The starting design is a nanobody modelled against a DUF4274 domain-containing protein from Acinetobacter. All structures and outcomes here come from computation, and no affinity has been measured.

Target sequence: MKKISNAVFTDLIDQIWLNFLQQATPEDIYQSVISSNWDGNQYLLNWILNHAEVDQAVILAIYWMSGIRYLKQYKNREEVLEKASWSIESYDYLQQLEQKYLNGFWKNQNFAYDPSHDHDEYNWVTEYAEIEIQQEIPEKMLQVLEGKHLTRSSKFEDGLPEPFLSQVWALFDEYEIEDELG

Starting nanobody: QVQLQESGGGLVQAGGSLRLSCTTSGLYSSNYILSWFRQAPGEEREFVGAIITSSDRTDYADSVKGRFTISRDNAKNTFYLQMNSLKTEDTAVYYCAAKSAYFIHSRRRRIYWGQGTQVTVSS

Modelled complex:
Amino acid sequence: MKKISNAVFTDLIDQIWLNFLQQATPEDIYQSVISSNWDGNQYLLNWILNHAEVDQAVILAIYWMSGIRYLKQYKNREEVLEKASWSIESYDYLQQLEQKYLNGFWKNQNFAYDPSHDHDEYNWVTEYAEIEIQQEIPEKMLQVLEGKHLTRSSKFEDGLPEPFLSQVWALFDEYEIEDELG
Amino acid sequence: QVQLQESGGGLVQAGGSLRLSCTTSGLYSSNYILSWFRQAPGEEREFVGAIITSSDRTDYADSVKGRFTISRDNAKNTFYLQMNSLKTEDTAVYYCAAKSAYFIHSRRRRIYWGQGTQVTVSS
């Protein structure tokens, strides 16, 4: 196996994500999000945050699958830093996502989405209901979106379809990462 | 192909010390929560402690606070559990685990587990 730094390995992974995203259909983006394991998908998440053509259903899926209900127990960023500092990157991402959604950054709305009845029949709205909210969830984020109903595709695993998925596995087979822990 | 492997388990007398190691491979993304858990026979798996790779902040179960310490060596892709003032009730199989710190509250996030190492504390 060839030796590689974490930074260089991450660049190789990111290039595979970019190649996928450059050809992905709106449906492919939805499938990528719902099949993500949330490990190593930061490129996808940042790409979505900056691409206004992404469907609103995708944004709501990210928002609700993220565990946002748990984070709303903190009243502001300062309290997150004080009491749950390990969550600050996720908190900052979700605050940006929420604000951009409320301000109309993503204009396309073609897919159905219901946060209380998602593609896996899961109710995100009641997740962590036992925890008191200190920061309200905006009504618009609870919206049920009408449109084309998409079901989970068996073609996607860990956010990627072939050939991109195999390309990621080939990198793990070729390289030994010397500084994984930073 | 994320892999975690524990080592350093064994037999130790009460009041003694032991250091466990967990070597990682395939962790490349960003920030992880690196954790130790333990399971005694007939018991549920129990949280022992964790370290966050971005800040080195640690957290411990009340039962081990002040006796156990987690640290890491980035150059070796290894993190450690230093166990001092060991008691017979610390006898268990100890597991290391890793999960991404990104979206840590999502119930769909994958957790990676080691195979475990036995620690036996004799009186």

Numbering runs sequentially along each chain and follows no antibody scheme. Target residues are labelled as such, and all others belong to the nanobody.

CDR3 sets Phe103 among the target's Trp38, Leu45, Ile62, Ser66, Ser90, Tyr93 and Leu94, a largely hydrophobic pocket. The stretch from Thr24 to Leu27, leading into CDR1, hydrogen-bonds to Glu180 in the target's C-terminal tail. Tyr32 and Tyr112 hydrogen-bond to target Asp39, while CDR2 rests Ile52 on target Trp86.

## Round 1: Ser30 and Leu34

CDR1 takes alanine in place of Ser30 and lysine in place of Leu34. Ser30 hydrogen-bonds to target Gln42, and Leu34 lies against target Leu181.

Predicted affinity is lower than for the starting design, which remains the current lead. No reliable pose emerges. Removing a hydroxyl or putting a charge beside a leucine could each be responsible.

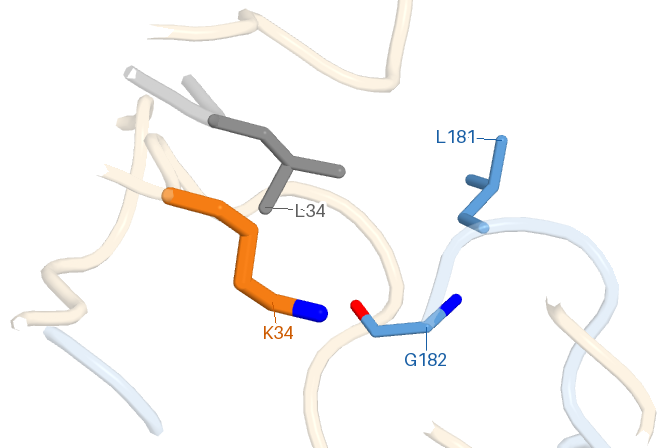
Lysine in place of Leu34 near target Leu181 and Gly182, with the old side chain gray, the new one orange and target residues blue. Dashes in these pictures mark polar contacts in a single prediction; some don't hold up in repeat predictions, and the text doesn't count them.

## Round 2: Ser29

The only substitution is isoleucine in place of Ser29, another hydrogen-bond partner of target Gln42.

The calculation disfavors it, and serine stays. The variant cannot be placed with confidence, but a branched hydrocarbon plausibly suits these polar surroundings less well than a small hydroxyl does.

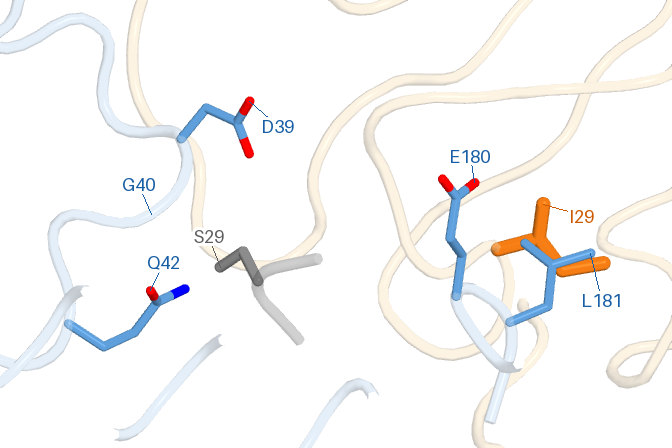
Isoleucine in place of Ser29, laid onto the earlier pose, with target Asp39, Gln42 and Glu180.

## Round 3: Leu27, Arg57, Ala101 and Arg108

This round puts arginine in place of Leu27, tyrosine in place of Arg57, tryptophan in place of Ala101 and phenylalanine in place of Arg108. Leu27 contacts target Glu180, Arg57 hydrogen-bonds to target Ser85, and Ala101 grazes target Trp86 and Ser90. Arg108 forms a salt bridge with target Asp120 and leans on target Trp124, close to the like charge of target Arg152.

The set is predicted to diminish binding and is dropped. With the pose uncertain, the lost salt bridge and the added bulk at position 101 are only candidate causes.

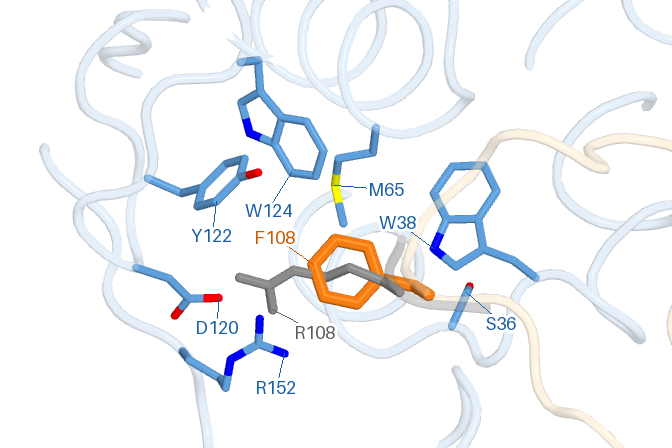
Phenylalanine in place of Arg108, with target Asp120, Trp124 and Arg152.

## Round 4: Ser100 and Arg110

CDR3 receives asparagine in place of Ser100 and lysine in place of Arg110. Both old residues make only glancing contact, Ser100 with target Trp38, Asp39 and Gln42, and Arg110 with target Asn37 and Asp158.

The pair is computed to be favorable, and the variant becomes the current lead. Asn100 settles against target Asp39, while Lys110 meets target Asn37 and forms a backbone-to-backbone hydrogen bond with it. A closer fit along this target loop probably helps, though neither substitution can be credited alone.

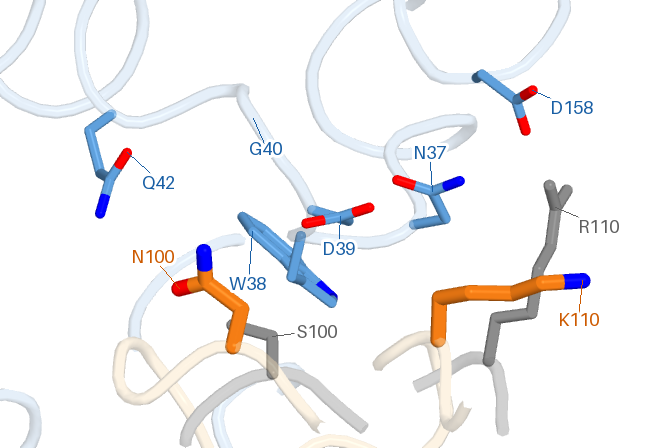
Asparagine in place of Ser100 and lysine in place of Arg110, with target Asn37, Trp38 and Asp39.

## Round 5: Leu27

Histidine goes in place of Leu27, which rests against target Glu180.

Predicted affinity is far lower, so leucine is kept. No dependable pose is found. Leucine's nonpolar shape may help seat this part of CDR1 against the target's tail in a way that a polar side chain cannot.

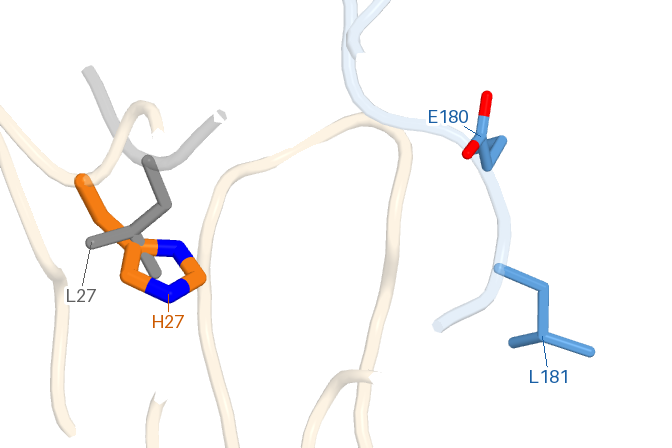
Histidine in place of Leu27, with target Glu180 and Leu181.

## Round 6: Ile52 and Arg107

The variant has aspartate in place of Ile52 and proline in place of Arg107. Ile52 touches target Trp86, and Arg107 lies across target Tyr122, Trp124 and Glu127.

Together they are predicted to boost binding greatly, and both are carried forward. Asp52 still meets target Trp86, and Pro107 retains target Trp124 and Glu127. Elsewhere, Gln1 reaches target Trp169 and Thr53 reaches target Leu181, while His105 leaves target Leu71. Proline may stiffen CDR3 in a suitable shape, but the local contacts do not explain so large a gain, and the two effects are not separated.

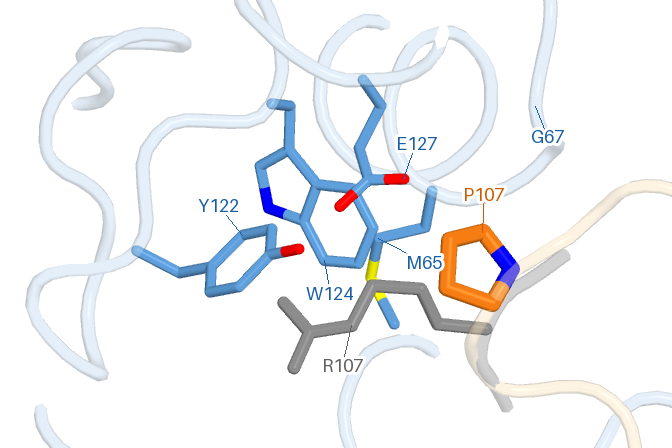
Proline in place of Arg107, with target Tyr122, Trp124 and Glu127.

## Round 7: Ser29, Asp59, Phe103 and Pro107

The substitutions are tyrosine in place of Ser29, glutamate in place of Asp59, tyrosine in place of Phe103 and leucine in place of Pro107. In the current lead, Ser29 brushes target Asn6, Asp59 touches target Trp86, Phe103 fills the pocket, and Pro107 sits on target Trp124 and Glu127.

The calculation strongly disfavors the combination, and none of it is kept. Its pose is unresolved. A hydroxyl forced into the hydrophobic pocket, extra bulk at position 29 or a looser CDR3 could all contribute.

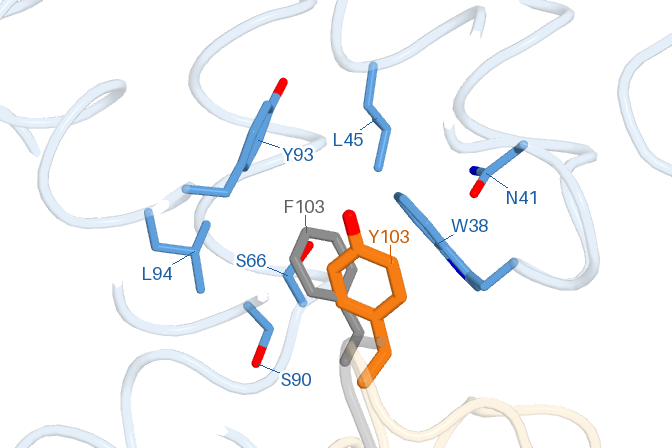
Tyrosine in place of Phe103, with target Trp38, Leu45, Tyr93 and Leu94.

## Round 8: Arg109

This round tries asparagine in place of Arg109, which only skims target Asn37 and Trp38.

Predicted affinity is higher, and Asn109 joins the current lead. It touches the same residues just as lightly, so its own contacts do not account for the gain. The effect may be indirect: the Leu27 backbone regains a hydrogen bond to target Glu180, and Ser29 forms one with target Asp39.

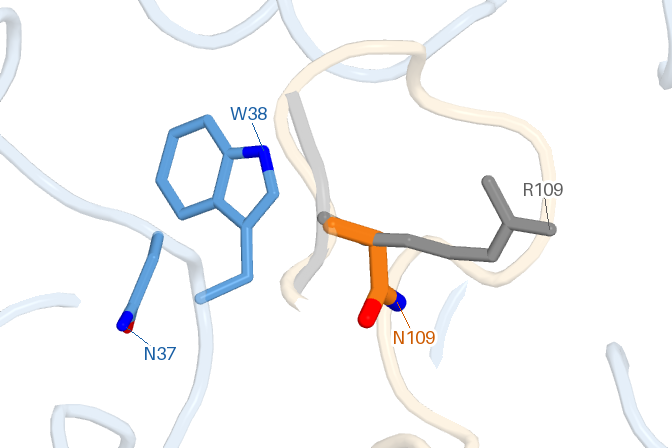
Asparagine in place of Arg109, with target Asn37 and Trp38.

## Round 9: Tyr28, Arg57, Tyr102 and Ile104

The variant carries threonine in place of Tyr28, tyrosine in place of Arg57, leucine in place of Tyr102 and alanine in place of Ile104. Tyr28 covers target Phe9, Ile13, Gly40 and Phe172, with backbone hydrogen bonds to target Asn6 and Thr10. Arg57 hydrogen-bonds to target Ser85 and lies on target Trp86. Tyr102 contacts target Leu45, Glu89, Ser90 and Tyr93, while Ile104 hardly reaches target Trp86 and Ser87.

The calculation favors the set, and all four are adopted. Thr28 keeps target Phe9, Thr10 and Phe172, Tyr57 rests on target Trp86, Leu102 keeps only target Ser90, and Ala104 has no lasting contact. Asn109 now presses on target Trp38, while His105 loses its hydrogen bond to target Ser87. Aromatic packing by Tyr57 may help, although it also appears in the disfavored set of round 3. The generally sparser contacts leave the gain unexplained.

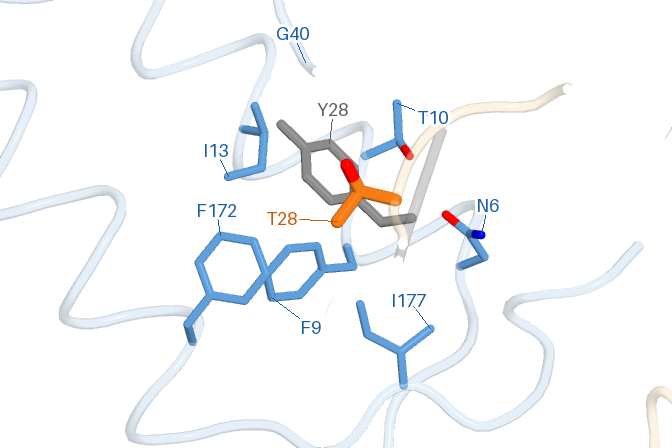
Threonine in place of Tyr28, with target Phe9, Thr10, Ile13 and Phe172.

## Round 10: Ile33, Ala50, Tyr57 and Leu102

This round puts glycine in place of Ile33, threonine in place of Ala50, aspartate in place of Tyr57 and glutamate in place of Leu102. The first three old residues all contact target Trp86, and Leu102 meets target Ser90.

The result is computed to be highly unfavorable, and the current lead stands. There is no trustworthy pose. Likely costs include stripping nonpolar surface from around the tryptophan and adding negative charge against an already acidic target.

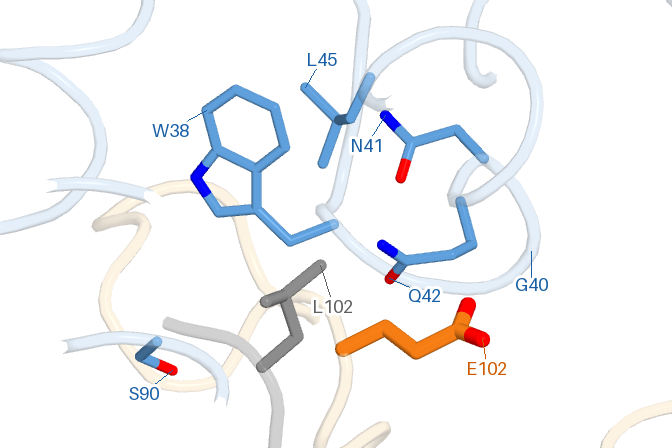
Glutamate in place of Leu102, laid onto the earlier pose, with target Gln42, Leu45 and Ser90.

## Round 11: Thr28

Phenylalanine goes in place of Thr28, which touches target Phe9 and Phe172 and hydrogen-bonds through its backbone to target Thr10.

Predicted affinity is essentially unchanged, and threonine stays. Phe28 restores the contacts that tyrosine makes with target Asn6, Ile13 and Gly40. Thr24 also reaches target Leu181, and Asn77 hydrogen-bonds to the backbone of target Asp179. The extra contacts bring no clear benefit, suggesting that a ring is optional here.

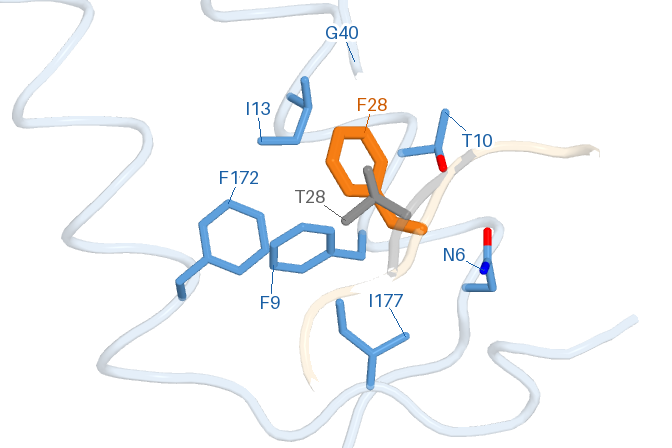
Phenylalanine in place of Thr28, with target Phe9, Ile13 and Phe172.

## Round 12: Tyr57 and Phe103

The variant has asparagine in place of Tyr57, which lies on target Trp86, and leucine in place of Phe103, which fills the pocket and makes a backbone hydrogen bond to target Ser90.

The pair is predicted to diminish binding sharply and is discarded. Asn57 shifts to target Ser85, and Leu103 merely grazes target Trp38 and Ser66. Thr53 and Asn74 lose contacts with the target's tail, and Asn100 loses a hydrogen bond to target Asp39. Leucine seems too small for the pocket, though the loss of Tyr57 may share the blame.

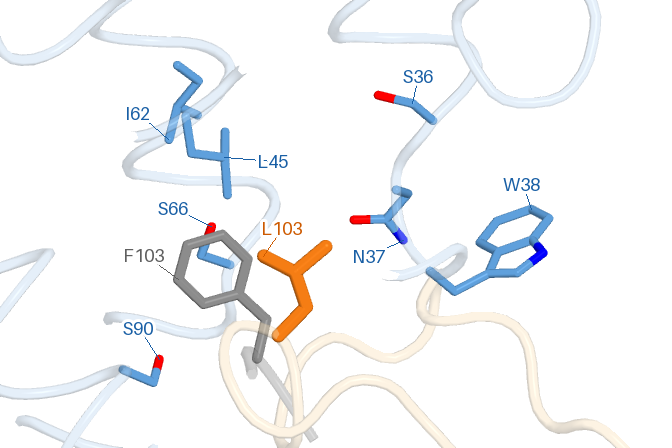
Leucine in place of Phe103, with target Trp38, Leu45, Ile62 and Ser66.

## Round 13: Leu27 and Ala50

Arginine in place of Leu27 is paired with methionine in place of Ala50. Leu27 lies against target Glu180 and hydrogen-bonds to it through the backbone, while Ala50 contacts target Trp86.

Predicted affinity is lower, and neither is retained. The Arg27 backbone bonds to target Asn6 instead, and Thr24, Ser25 and Gly26 also lose their hydrogen bonds to target Glu180. Met50 scarcely meets target Trp86, while Asn77 gains contact with target Asp179. Arginine forms no salt bridge with the glutamate and appears to displace the segment holding it, though methionine may also contribute.

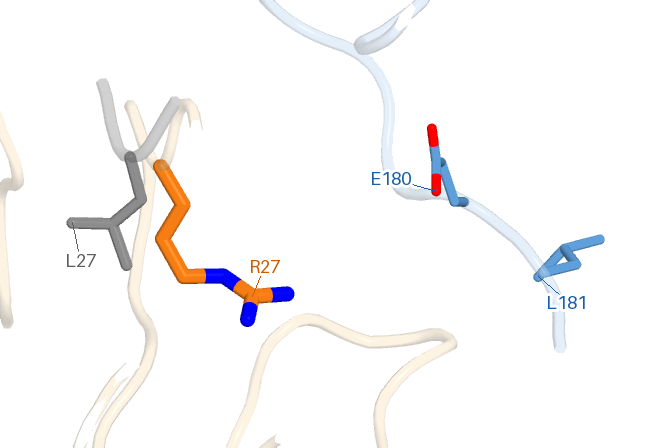
Arginine in place of Leu27, with target Glu180 and Leu181.

## Round 14: Tyr57, Asn100, Ser106 and Asn109

The substitutions are leucine in place of Tyr57, valine in place of Asn100, threonine in place of Ser106 and tryptophan in place of Asn109. Tyr57 touches target Trp86, Asn100 hydrogen-bonds to target Asp39, and Asn109 rests on target Trp38. Ser106 sits against target Ser66 and hydrogen-bonds to target Trp38 and the backbone of target Met65.

This set is heavily disfavored by the calculation, leaving the current lead unchanged. No pose is well defined. Valine cannot replace asparagine's side-chain hydrogen bond, and the larger residues at 106 and 109 may crowd target Trp38.

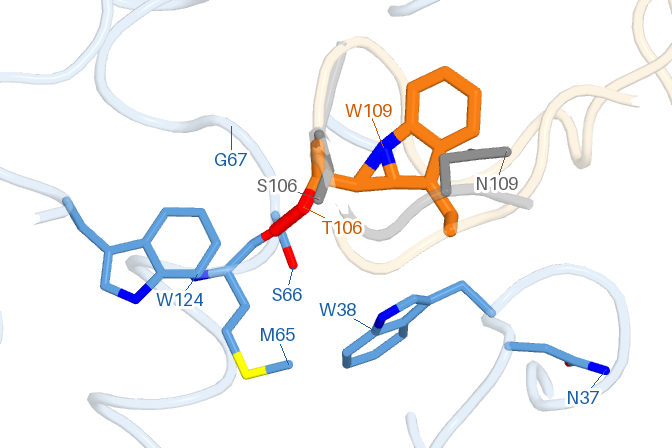
Tryptophan in place of Asn109 and threonine in place of Ser106, with target Asn37, Trp38, Met65 and Ser66.

## Round 15: Gly26

Alanine goes in place of Gly26, whose backbone hydrogen-bonds to target Glu180.

The substitution is computed to be unfavorable, so glycine remains. Ala26 touches target Ile177 and Leu27 gains target Leu181, but residues 24 to 27 all lose their hydrogen bonds to target Glu180. Glycine probably permits a backbone shape that even a methyl group disturbs.

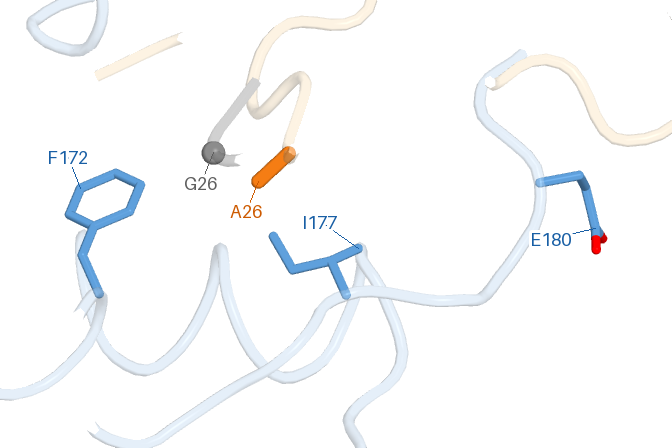
Alanine in place of Gly26, with target Phe172, Ile177 and Glu180.

## Round 16: Ser29 and Phe103

Asparagine in place of Ser29 accompanies leucine in place of Phe103. Ser29 hydrogen-bonds to target Asp39, and Phe103 occupies the hydrophobic pocket.

Predicted affinity is much lower, and the variant is set aside. It has no reliable pose. The parallel with round 12 points to an underfilled pocket, but round 2 shows that position 29 is sensitive too.

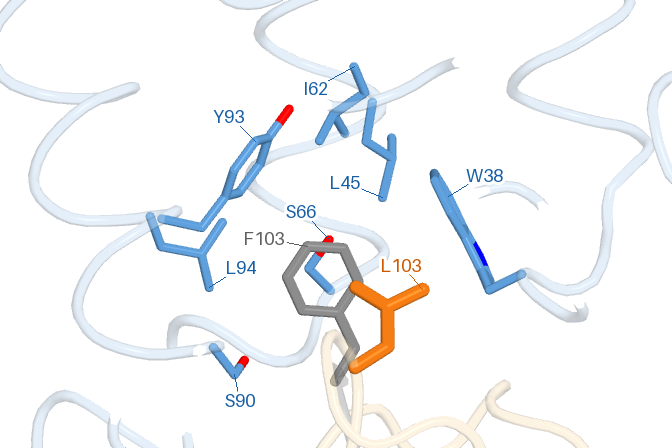
Leucine in place of Phe103, with target Trp38, Leu45, Tyr93 and Leu94.

## The final design and what the target wants

The best design is the lead from round 9, with predicted affinity far higher than at the start. It carries Thr28, Asp52, Tyr57, Asn100, Leu102, Ala104, Pro107, Asn109 and Lys110 from rounds 4, 6, 8 and 9, and its interface is modelled with confidence.

Final nanobody: QVQLQESGGGLVQAGGSLRLSCTTSGLTSSNYILSWFRQAPGEEREFVGAIDTSSDYTDYADSVKGRFTISRDNAKNTFYLQMNSLKTEDTAVYYCAAKNALFAHSPRNKIYWGQGTQVTVSS

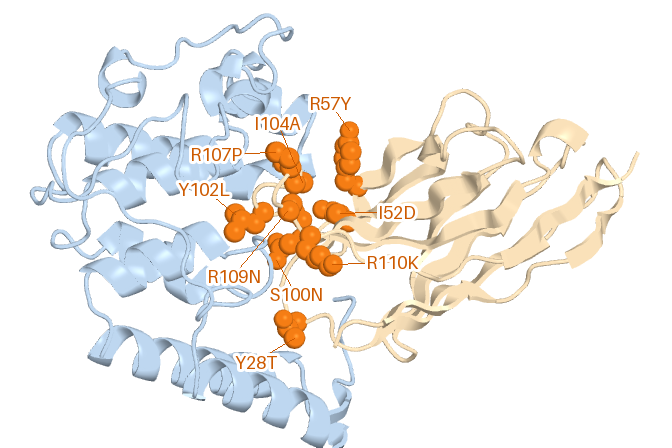
The final complex, with the target pale blue, the nanobody pale orange and side chains that differ from the start as orange spheres.

The predictions favor phenylalanine at 103 in the target's hydrophobic pocket. Every variant with leucine or tyrosine there fares far worse, although each carries other substitutions. They also favor glycine at 26 and leucine at 27, in the segment whose backbone holds target Glu180.

Along target Asn37 to Asp39, the favored designs use polar groups: serine at 29 and 106, asparagine at 100 and 109, tyrosine at 32 and 112, and the backbone of Lys110. Ile33, Ala50, Asp52 and Tyr57 surround target Trp86, Pro107 lies on target Trp124, and Arg108 pairs with target Asp120. Of these positions, only 29 and 109 are tested singly. Position 28 accepts either threonine or an aromatic ring.

The predictions argue against a side chain at 26, histidine or arginine at 27, and bulk at 29. More tentatively, they disfavor stripping the packing around target Trp86 or crowding CDR3 beside target Trp38.